Scientist: The binder covers an exposed strand on a UBC core domain-containing protein from Laurasiatheria, along with nearby loops and one side of a helix. The binder itself is an 81-residue miniprotein.

Target sequence: MSHVGNLIEIHIPGPPSGHTGSCLKIECGPKYPEAPPFVRFVTKINMNGVNSSSGVVDPRAVSVLAKWQNSHSIEVVLQELRRLTMSEENVKHPQPPEGQRYSN

Starting binder: EESKLIALIKNSGLIDLELLEEIIRKIAENPNKRELVINYGNKTLIYRKLKDGRPKFEFYDGDRRKMTIYLTEDTIKVYLD

Predicted structure:
């Protein structure tokens, strides 16, 4: 079966300083929303809880994923991820050159 | 088909369910329209049919666009503003 229908691709804008935002993929497995979604960054990012080689988000590093409840939604996951990415981007934390992507 | 992607977007929480069901009904009732607009409180949902047939949804809070969603064959693409 090549068609999945479980994939949400998210584009988060960059900070007001004008550099490129982030792109991530959220995969809702067959047990969603009973189970949390799988989250992976497509654009490279230096952020705690994100594997530097694969872009995979460790669910234990994101509170809404670590304490998942079936009443949570993709919206709540995005709100938390957006907060974390924009906070990290506003701090003097080195980031990879713009436009770099993880291998798919 | 539409049922799998629509089910995913319904369960995602990205769009208010009543609003989503209303726009789906209006699309079915107006198959020749390339644009449909729903106003709800201070918010606006705009549906557009792209040249290639893909649906596009834009969500406004007042005059500010908050989110754009494109439905492709197998992926929901979401652009946050």
């Amino acid at each position: 079966m090549s068609h999945v229908g479980n994939l949400i691709e998210i584009h988060i804008p960059g900070p007001p300083s004008g550099h490129t935002g982030s792109c991530l993929k959220i995969e809702c497995g067959p047990k969603y929303p009973e189970a949390p979604p799988f989250v992976r960054f497509v654009t490279k990012i230096n952020m705690n809880g994100v594997n530097s080689s694969s872009g995979v988000v460790d669910p234990r590093a994101v509170s809404v994923l670590a304490k998942w409840q079936n009443s949570h939604s993709i919206e709540v996951v995005l709100q938390e991820l957006r907060r974390l990415t924009m906070s990290e981007e506003n701090v003097k934390h080195p980031q990879p050159p713009e436009g770099q992507r993880y291998s798919n | 088909e539409e049922s799998k992607l629509i089910a995913l977007i319904k369960n995602s929480g990205l769009i208010d369910l009543e609003l989503l069901e209303e726009i789906i009904r209006k699309i079915a009732e107006n198959p020749n329209k390339r644009e449909l607009v729903i106003n709800y409180g201070n918010k606006t949902l705009i549906y557009r049919k792209l040249k290639d047939g893909r649906p596009k949804f834009e969500f406004y809070d007042g005059d500010r666009r908050k989110m754009t969603i494109y439905l492709t064959e197998d992926t929901i693409k979401v652009y946050l503003d």

How do they fit together?

Colleague: All the structures and binding outcomes here are computed predictions, with no assay behind them. Binder residues 76 to 80 run alongside the target's strand, making backbone hydrogen bonds to L7, E9 and H11. In the binder's first helix, L8 rests against target N6, I8 and C28, while N11 and S12 hydrogen-bond to target Y32, I74 and E75. Each variant is compared with the running best, initially this design.

Scientist: What happens with E1N, K4L and G13R?

Colleague: The modelled interface deteriorates. Binder position 1 stays clear of the target, and position 4 only grazes it. R13, just past the first helix, bonds to the backbone of target S71, but binder N11 loses its bond to target Y32, and binder I76 its bond to target L7. Those losses may outweigh the gain, though no single substitution can be blamed.

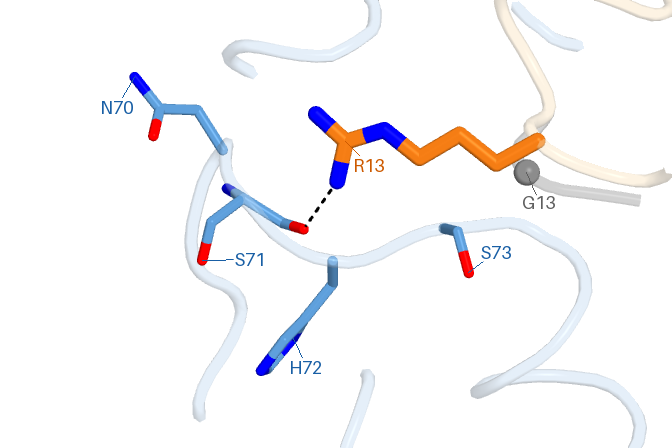
G13R near target N70, S71, H72 and S73, with the old side chain in gray, the new in orange and target residues in blue. Here and below, any dashes link polar atoms that lie close in one sampled model; the text counts only contacts that most of the models share.

Scientist: And L8Q, in the first helix?

Colleague: The modelled interface is essentially unchanged, so the starting design stays. Glutamine gives up leucine's contacts with target I8 and C28 but hydrogen-bonds to the backbone of target G5, apparently an even trade.

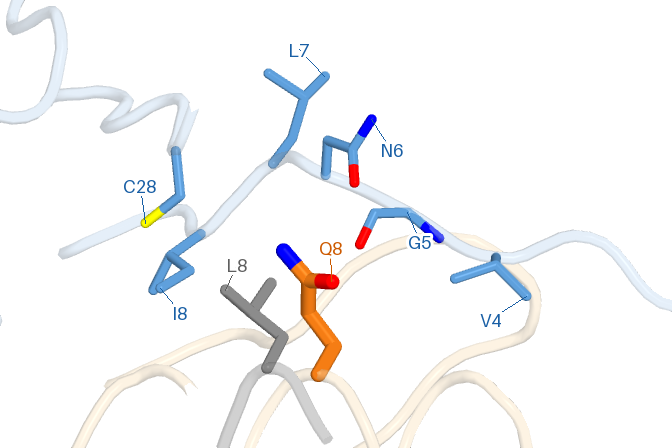
L8Q beside target G5, N6, I8 and C28.

Scientist: How about E1A, S12L and K77L?

Colleague: Here the modelled interface deteriorates sharply, and the binder can no longer be placed reliably. Binder S12 had nestled against target I74, and K77 lay against target E9. Leucine might crowd the first site and cannot complement the charge at the second, but there is no trustworthy structure to check.

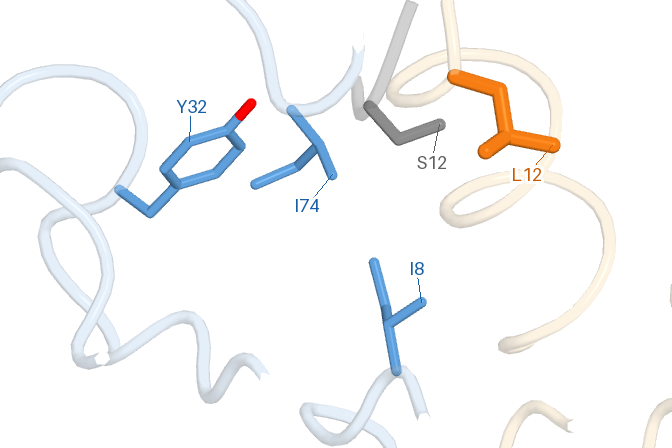
S12L laid onto the earlier design's pose, with target I8, Y32 and I74.

Scientist: What does L5R do in the first helix?

Colleague: It leaves the modelled interface about level and is not kept. Leucine touched target G5, whereas arginine makes no lasting contact, suggesting that this touch matters little.

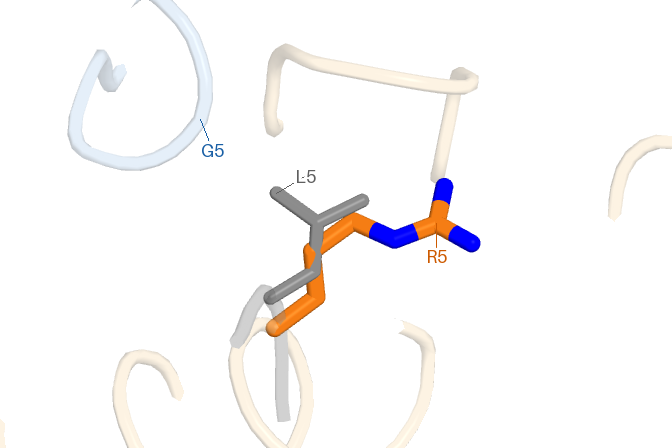
L5R near target G5.

Scientist: What about T75M, in the loop before the binder's last strand?

Colleague: The modelled interface improves, making this the running best. Threonine touched only target L7; the longer, flexible methionine also reaches target E9, and binder L14 now meets target E75. Covering more of the strand is a likely reason.

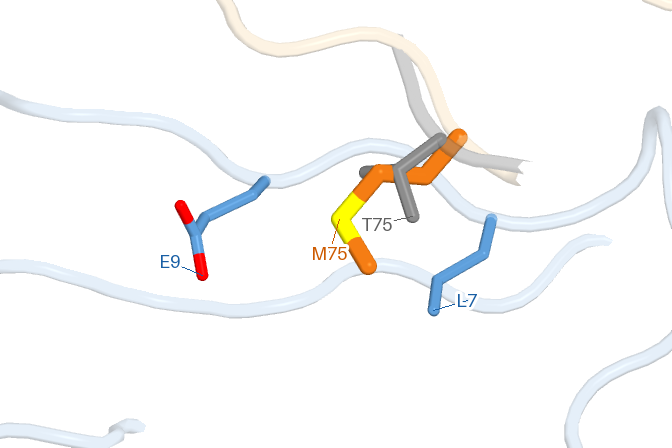
T75M with target L7 and E9.

Scientist: On that background, S12Q, I76T and Y79H?

Colleague: Together they make the modelled interface deteriorate. Binder T76 and H79 keep their predecessors' contacts along the strand. Q12, however, bonds to target G5 in place of I74 and E75, and binder L8 leaves target N6, I8 and C28. The longer side chain may unseat the helix, although it is not tested alone.

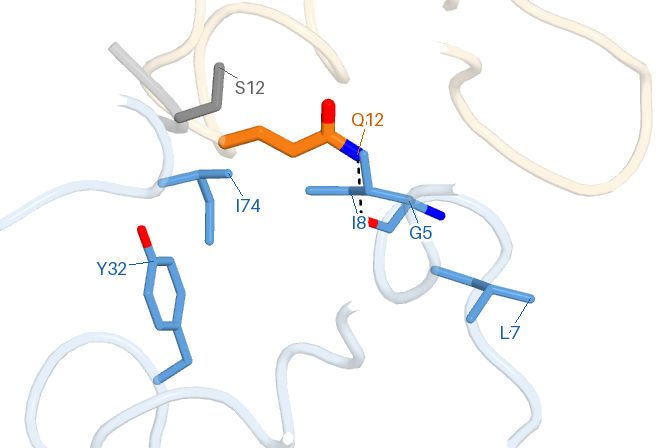
S12Q among target G5, I8, Y32 and I74.

Scientist: And S12A with I24K and K51R?

Colleague: The modelled interface deteriorates with these. Binder positions 24 and 51 are away from the target. A12 keeps the backbone bond to target I74 and adds one to Y32, but loses E75. Binder L8 also slips off target I8 and C28, and binder N11 releases target Y32. Small size at position 12 may not be enough to hold the helix in place.

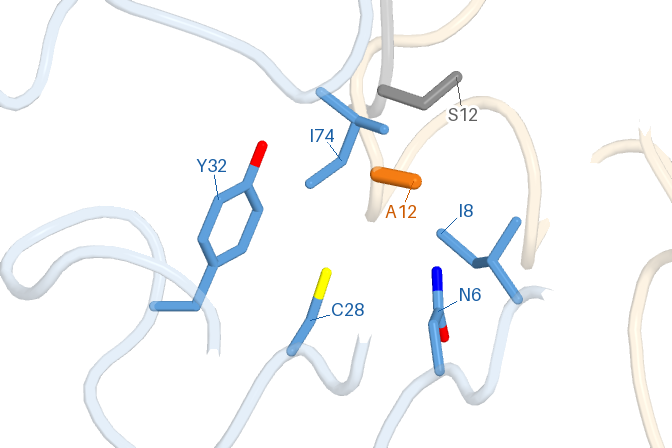
S12A with target I8, C28, Y32 and I74.

Scientist: What comes of Y79G, in the last strand?

Colleague: A large deterioration in the modelled interface. Tyrosine's ring lay against target H11, which glycine hardly reaches. Glycine also tends to destabilize strands, so both lost packing and a looser backbone could contribute.

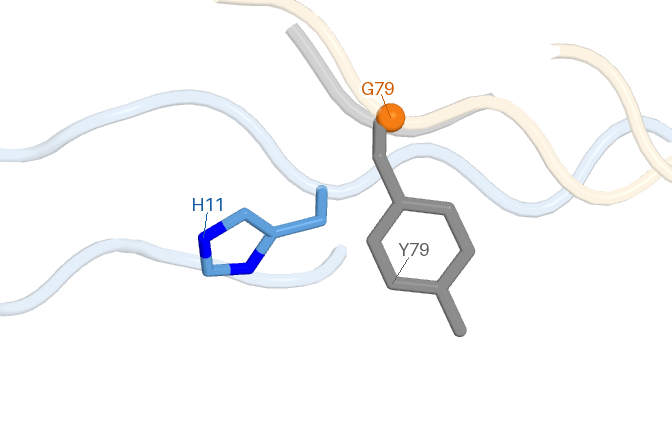
Y79G opposite target H11.

Scientist: How do K4E, S12I and D81E fare?

Colleague: The modelled interface deteriorates. Binder E4 loses a faint contact, and terminal E81 lacks aspartate's backbone bond to target R82. Binder I12 retains the backbone bonds to target I74 and E75 but no longer nestles against I74, and binder L8 again leaves target N6, I8 and C28. Either end of the interface could be responsible.

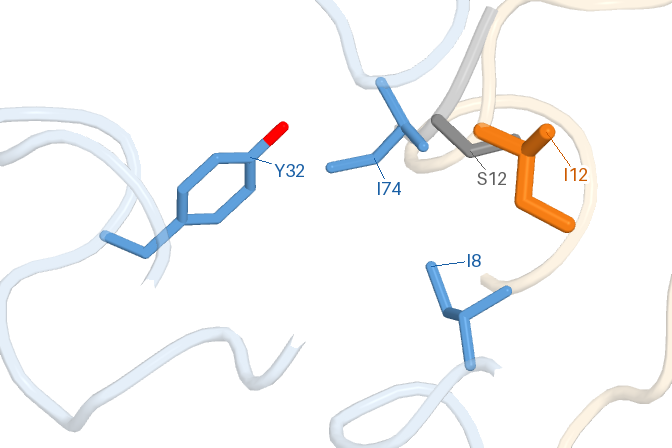
S12I near target I8, Y32 and I74.

Scientist: What about N11P, S12P and L80F?

Colleague: That combination makes the modelled interface deteriorate. Binder F80 keeps leucine's contacts and adds target L78, but the prolines lose the bonds to target Y32, I74 and E75. Proline has no backbone NH and disrupts helices, so the pair plausibly distorts the end of the first helix.

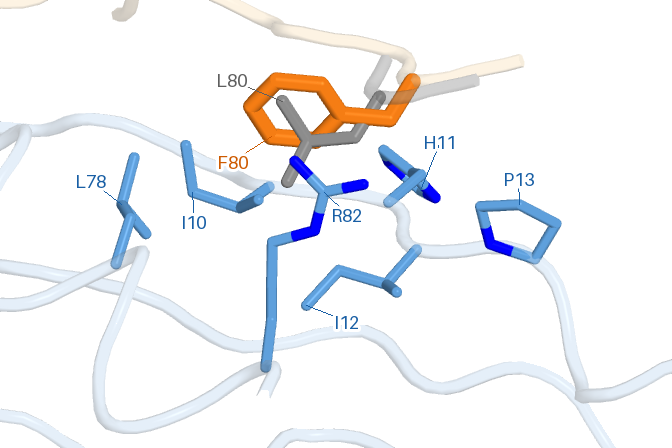
L80F with target I10, H11, L78 and R82.

Scientist: And L8E, I76V and L80S?

Colleague: The modelled interface deteriorates severely. Binder V76 behaves much like isoleucine. E8 brings a charge beside target I8 and loses G5, N6 and C28, while binder S80 keeps its backbone bond to target H11 but no longer reaches I10 or R82. Losing both leucines probably removes too much nonpolar contact.

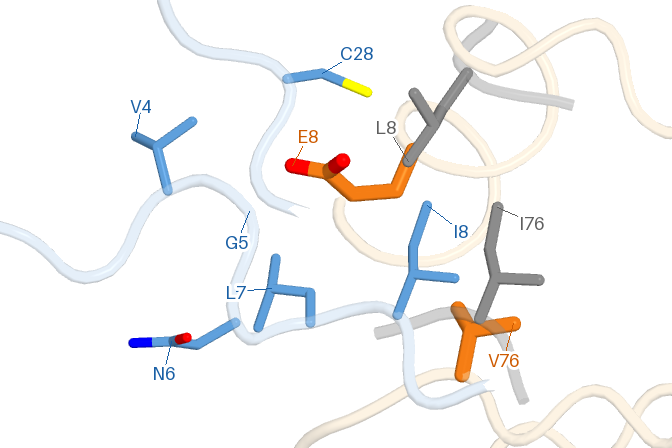
L8E and I76V with target G5, N6, L7, I8 and C28.

Scientist: What happens with E1D, D61E and I76P?

Colleague: The modelled interface improves, and all three enter the running best. Binder positions 1 and 61 make no lasting target contact. P76 still lies against target I8 and bonds to E9, but loses the backbone bond to L7. Binder M75 gains target K25, while binder K77 loses a salt bridge to target E9. The contacts don't clearly explain the gain; proline might stiffen the loop in a useful shape.

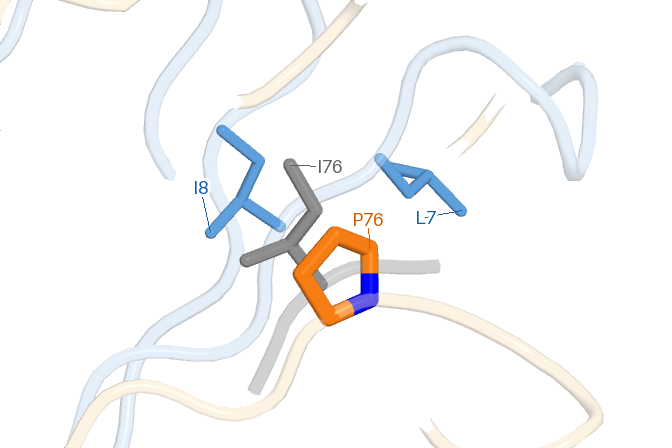
I76P beside target L7 and I8.

Scientist: And E18I, in the second helix?

Colleague: There is no appreciable change in the modelled interface, and it is not carried forward. Neither side chain engages the target.

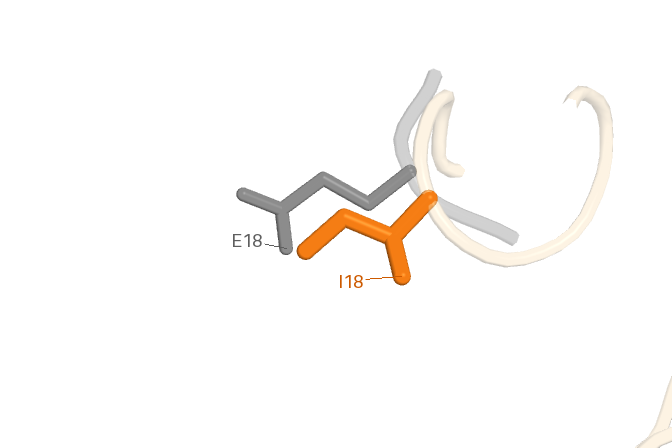
E18I, with no target residue close enough to draw.

Scientist: What does L80E do in the last strand?

Colleague: The modelled interface deteriorates drastically, leaving no dependable placement for the binder. Leucine sat against target I10 and L78. Burying a carboxylate among such nonpolar side chains is costly, which probably outweighs any attraction to nearby target R82.

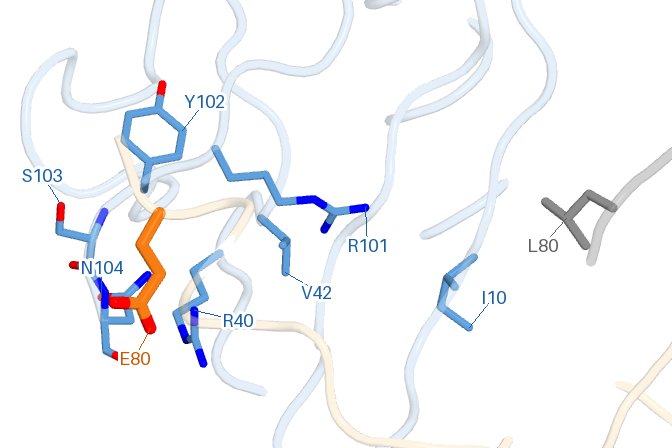
L80E laid onto the earlier design's pose, with target residues including I10, R40, V42 and R101.

Scientist: How about I6Y, N11R and L50D?

Colleague: With these the modelled interface improves, and the variant becomes the running best. Binder positions 6 and 50 remain off the target. In the first helix, N11 offered only a backbone bond to target Y32. R11 lies against target C28 and Y32 and bonds to the backbone of C28, G29 and Y32, a good use of arginine's reach and multiple donors. Binder S12, G13 and Y79 also gain bonds to target Y32, S73 and H11, respectively, though binder L80 leaves target I10. Arginine is the likeliest contributor, but is not isolated.

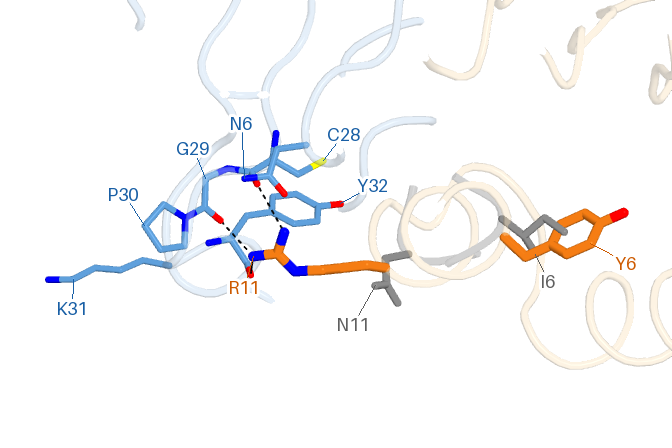
N11R and I6Y, with target C28, G29, P30, K31 and Y32.

Scientist: From there, G13R, L80I and D81E?

Colleague: The modelled interface deteriorates. Binder R13 bonds to the backbone of target N70, S71 and H72, and binder I80 trades target R82 for I12 and P13. Meanwhile binder E81 loses the bond to target R82, and binder Y79 its bond to target H11. The new loop contacts apparently fail to repay the losses along the strand.

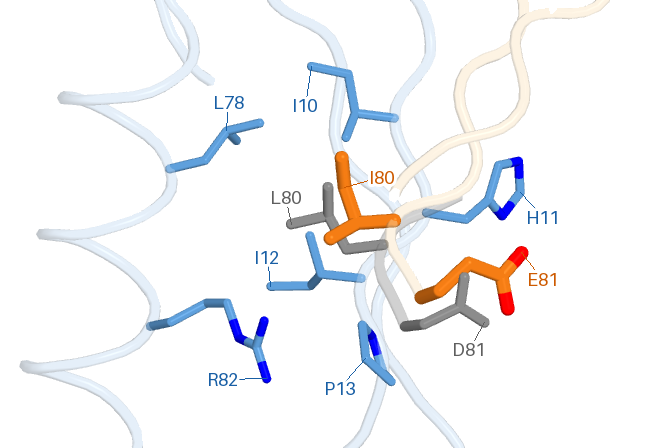
L80I and D81E with target H11, I12, P13, L78 and R82.

Scientist: What about S3E, P76I and D81N?

Colleague: They bring a deterioration in the modelled interface. Binder E3 is off the target, and N81 keeps the backbone bond to target R82. Binder I76 restores the bond to target L7, and the salt bridge from binder K77 to target E9 returns, but binder R11 no longer lies against target C28 and Y32. This fits a benefit from proline, without proving it.

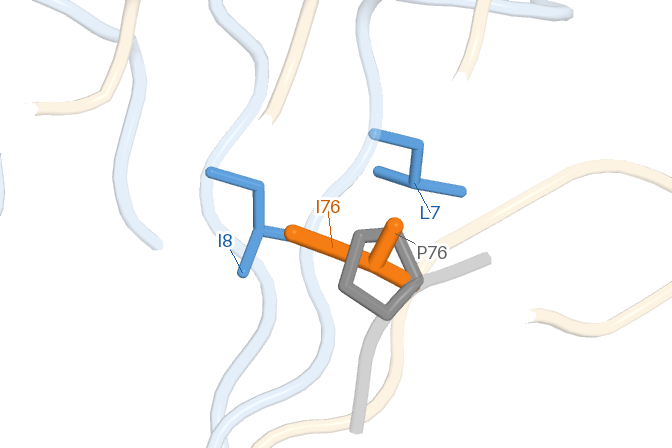
P76I beside target L7 and I8.

Scientist: And P76V, K77L and L80W?

Colleague: The modelled interface deteriorates steeply. Binder V76 regains the bond to target L7, L77 still touches target E9, and W80 adds target I12 and Q79. Yet the binder shifts, with R11 losing target C28 and G29, and S12 losing target Y32. Tryptophan's bulk may pry the helix away, though the other substitutions could contribute.

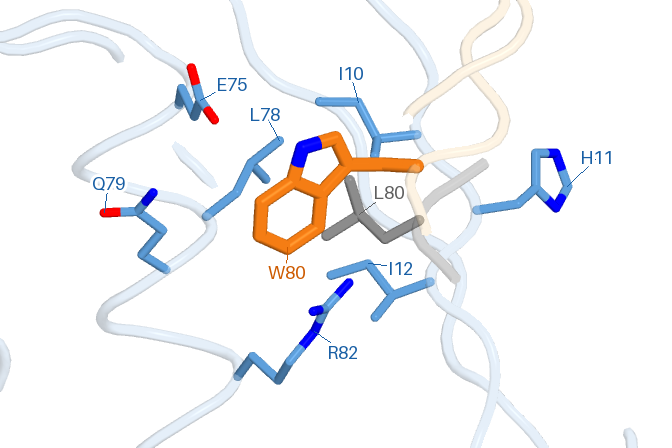
L80W among target I12, L78, Q79 and R82.

Scientist: Which design comes out best overall?

Colleague: The one carrying E1D, I6Y, N11R, L50D, D61E, T75M and I76P. Its modelled interface is confidently predicted and greatly improved over the start.

Final binder: DESKLYALIKRSGLIDLELLEEIIRKIAENPNKRELVINYGNKTLIYRKDKDGRPKFEFYEGDRRKMTIYLTEDMPKVYLD

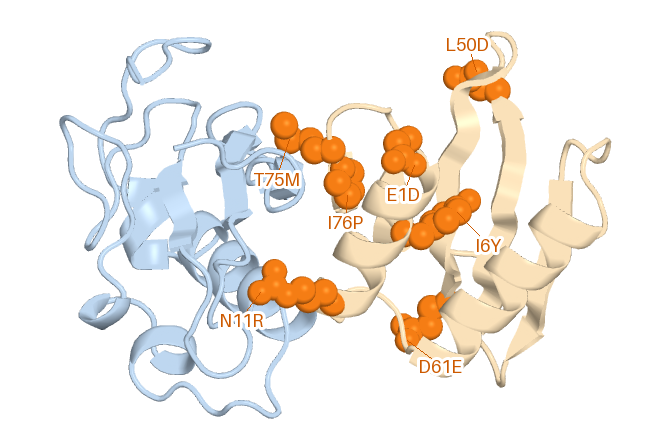
The final complex, with the target in pale blue, the binder in pale orange and side chains that differ from the start as orange spheres.

Scientist: So what does this target want from a binder?

Colleague: The predictions favor a strand paired with target E9 and H11, centered on binder V78, with a helix seated beside it. Along that strand and its approach, they favor methionine at binder 75 over target L7 and E9, tyrosine at 79 against target H11, and leucine at 80 against target L78 and R82. In the helix, binder 8 takes leucine or glutamine, and serine at 12 suits the site by target I74. With less certainty, since they arrive alongside other substitutions, arginine at binder 11 suits the target's C28 to Y32 loop and proline suits binder 76.

The clearest things to avoid are glycine at binder 79 and glutamate at 80. Every variant replacing binder S12, G13, K77 or D81 also fares worse in the predictions, though always in combination. Extra contacts at one end of the binder seem to offer little if they unseat the other.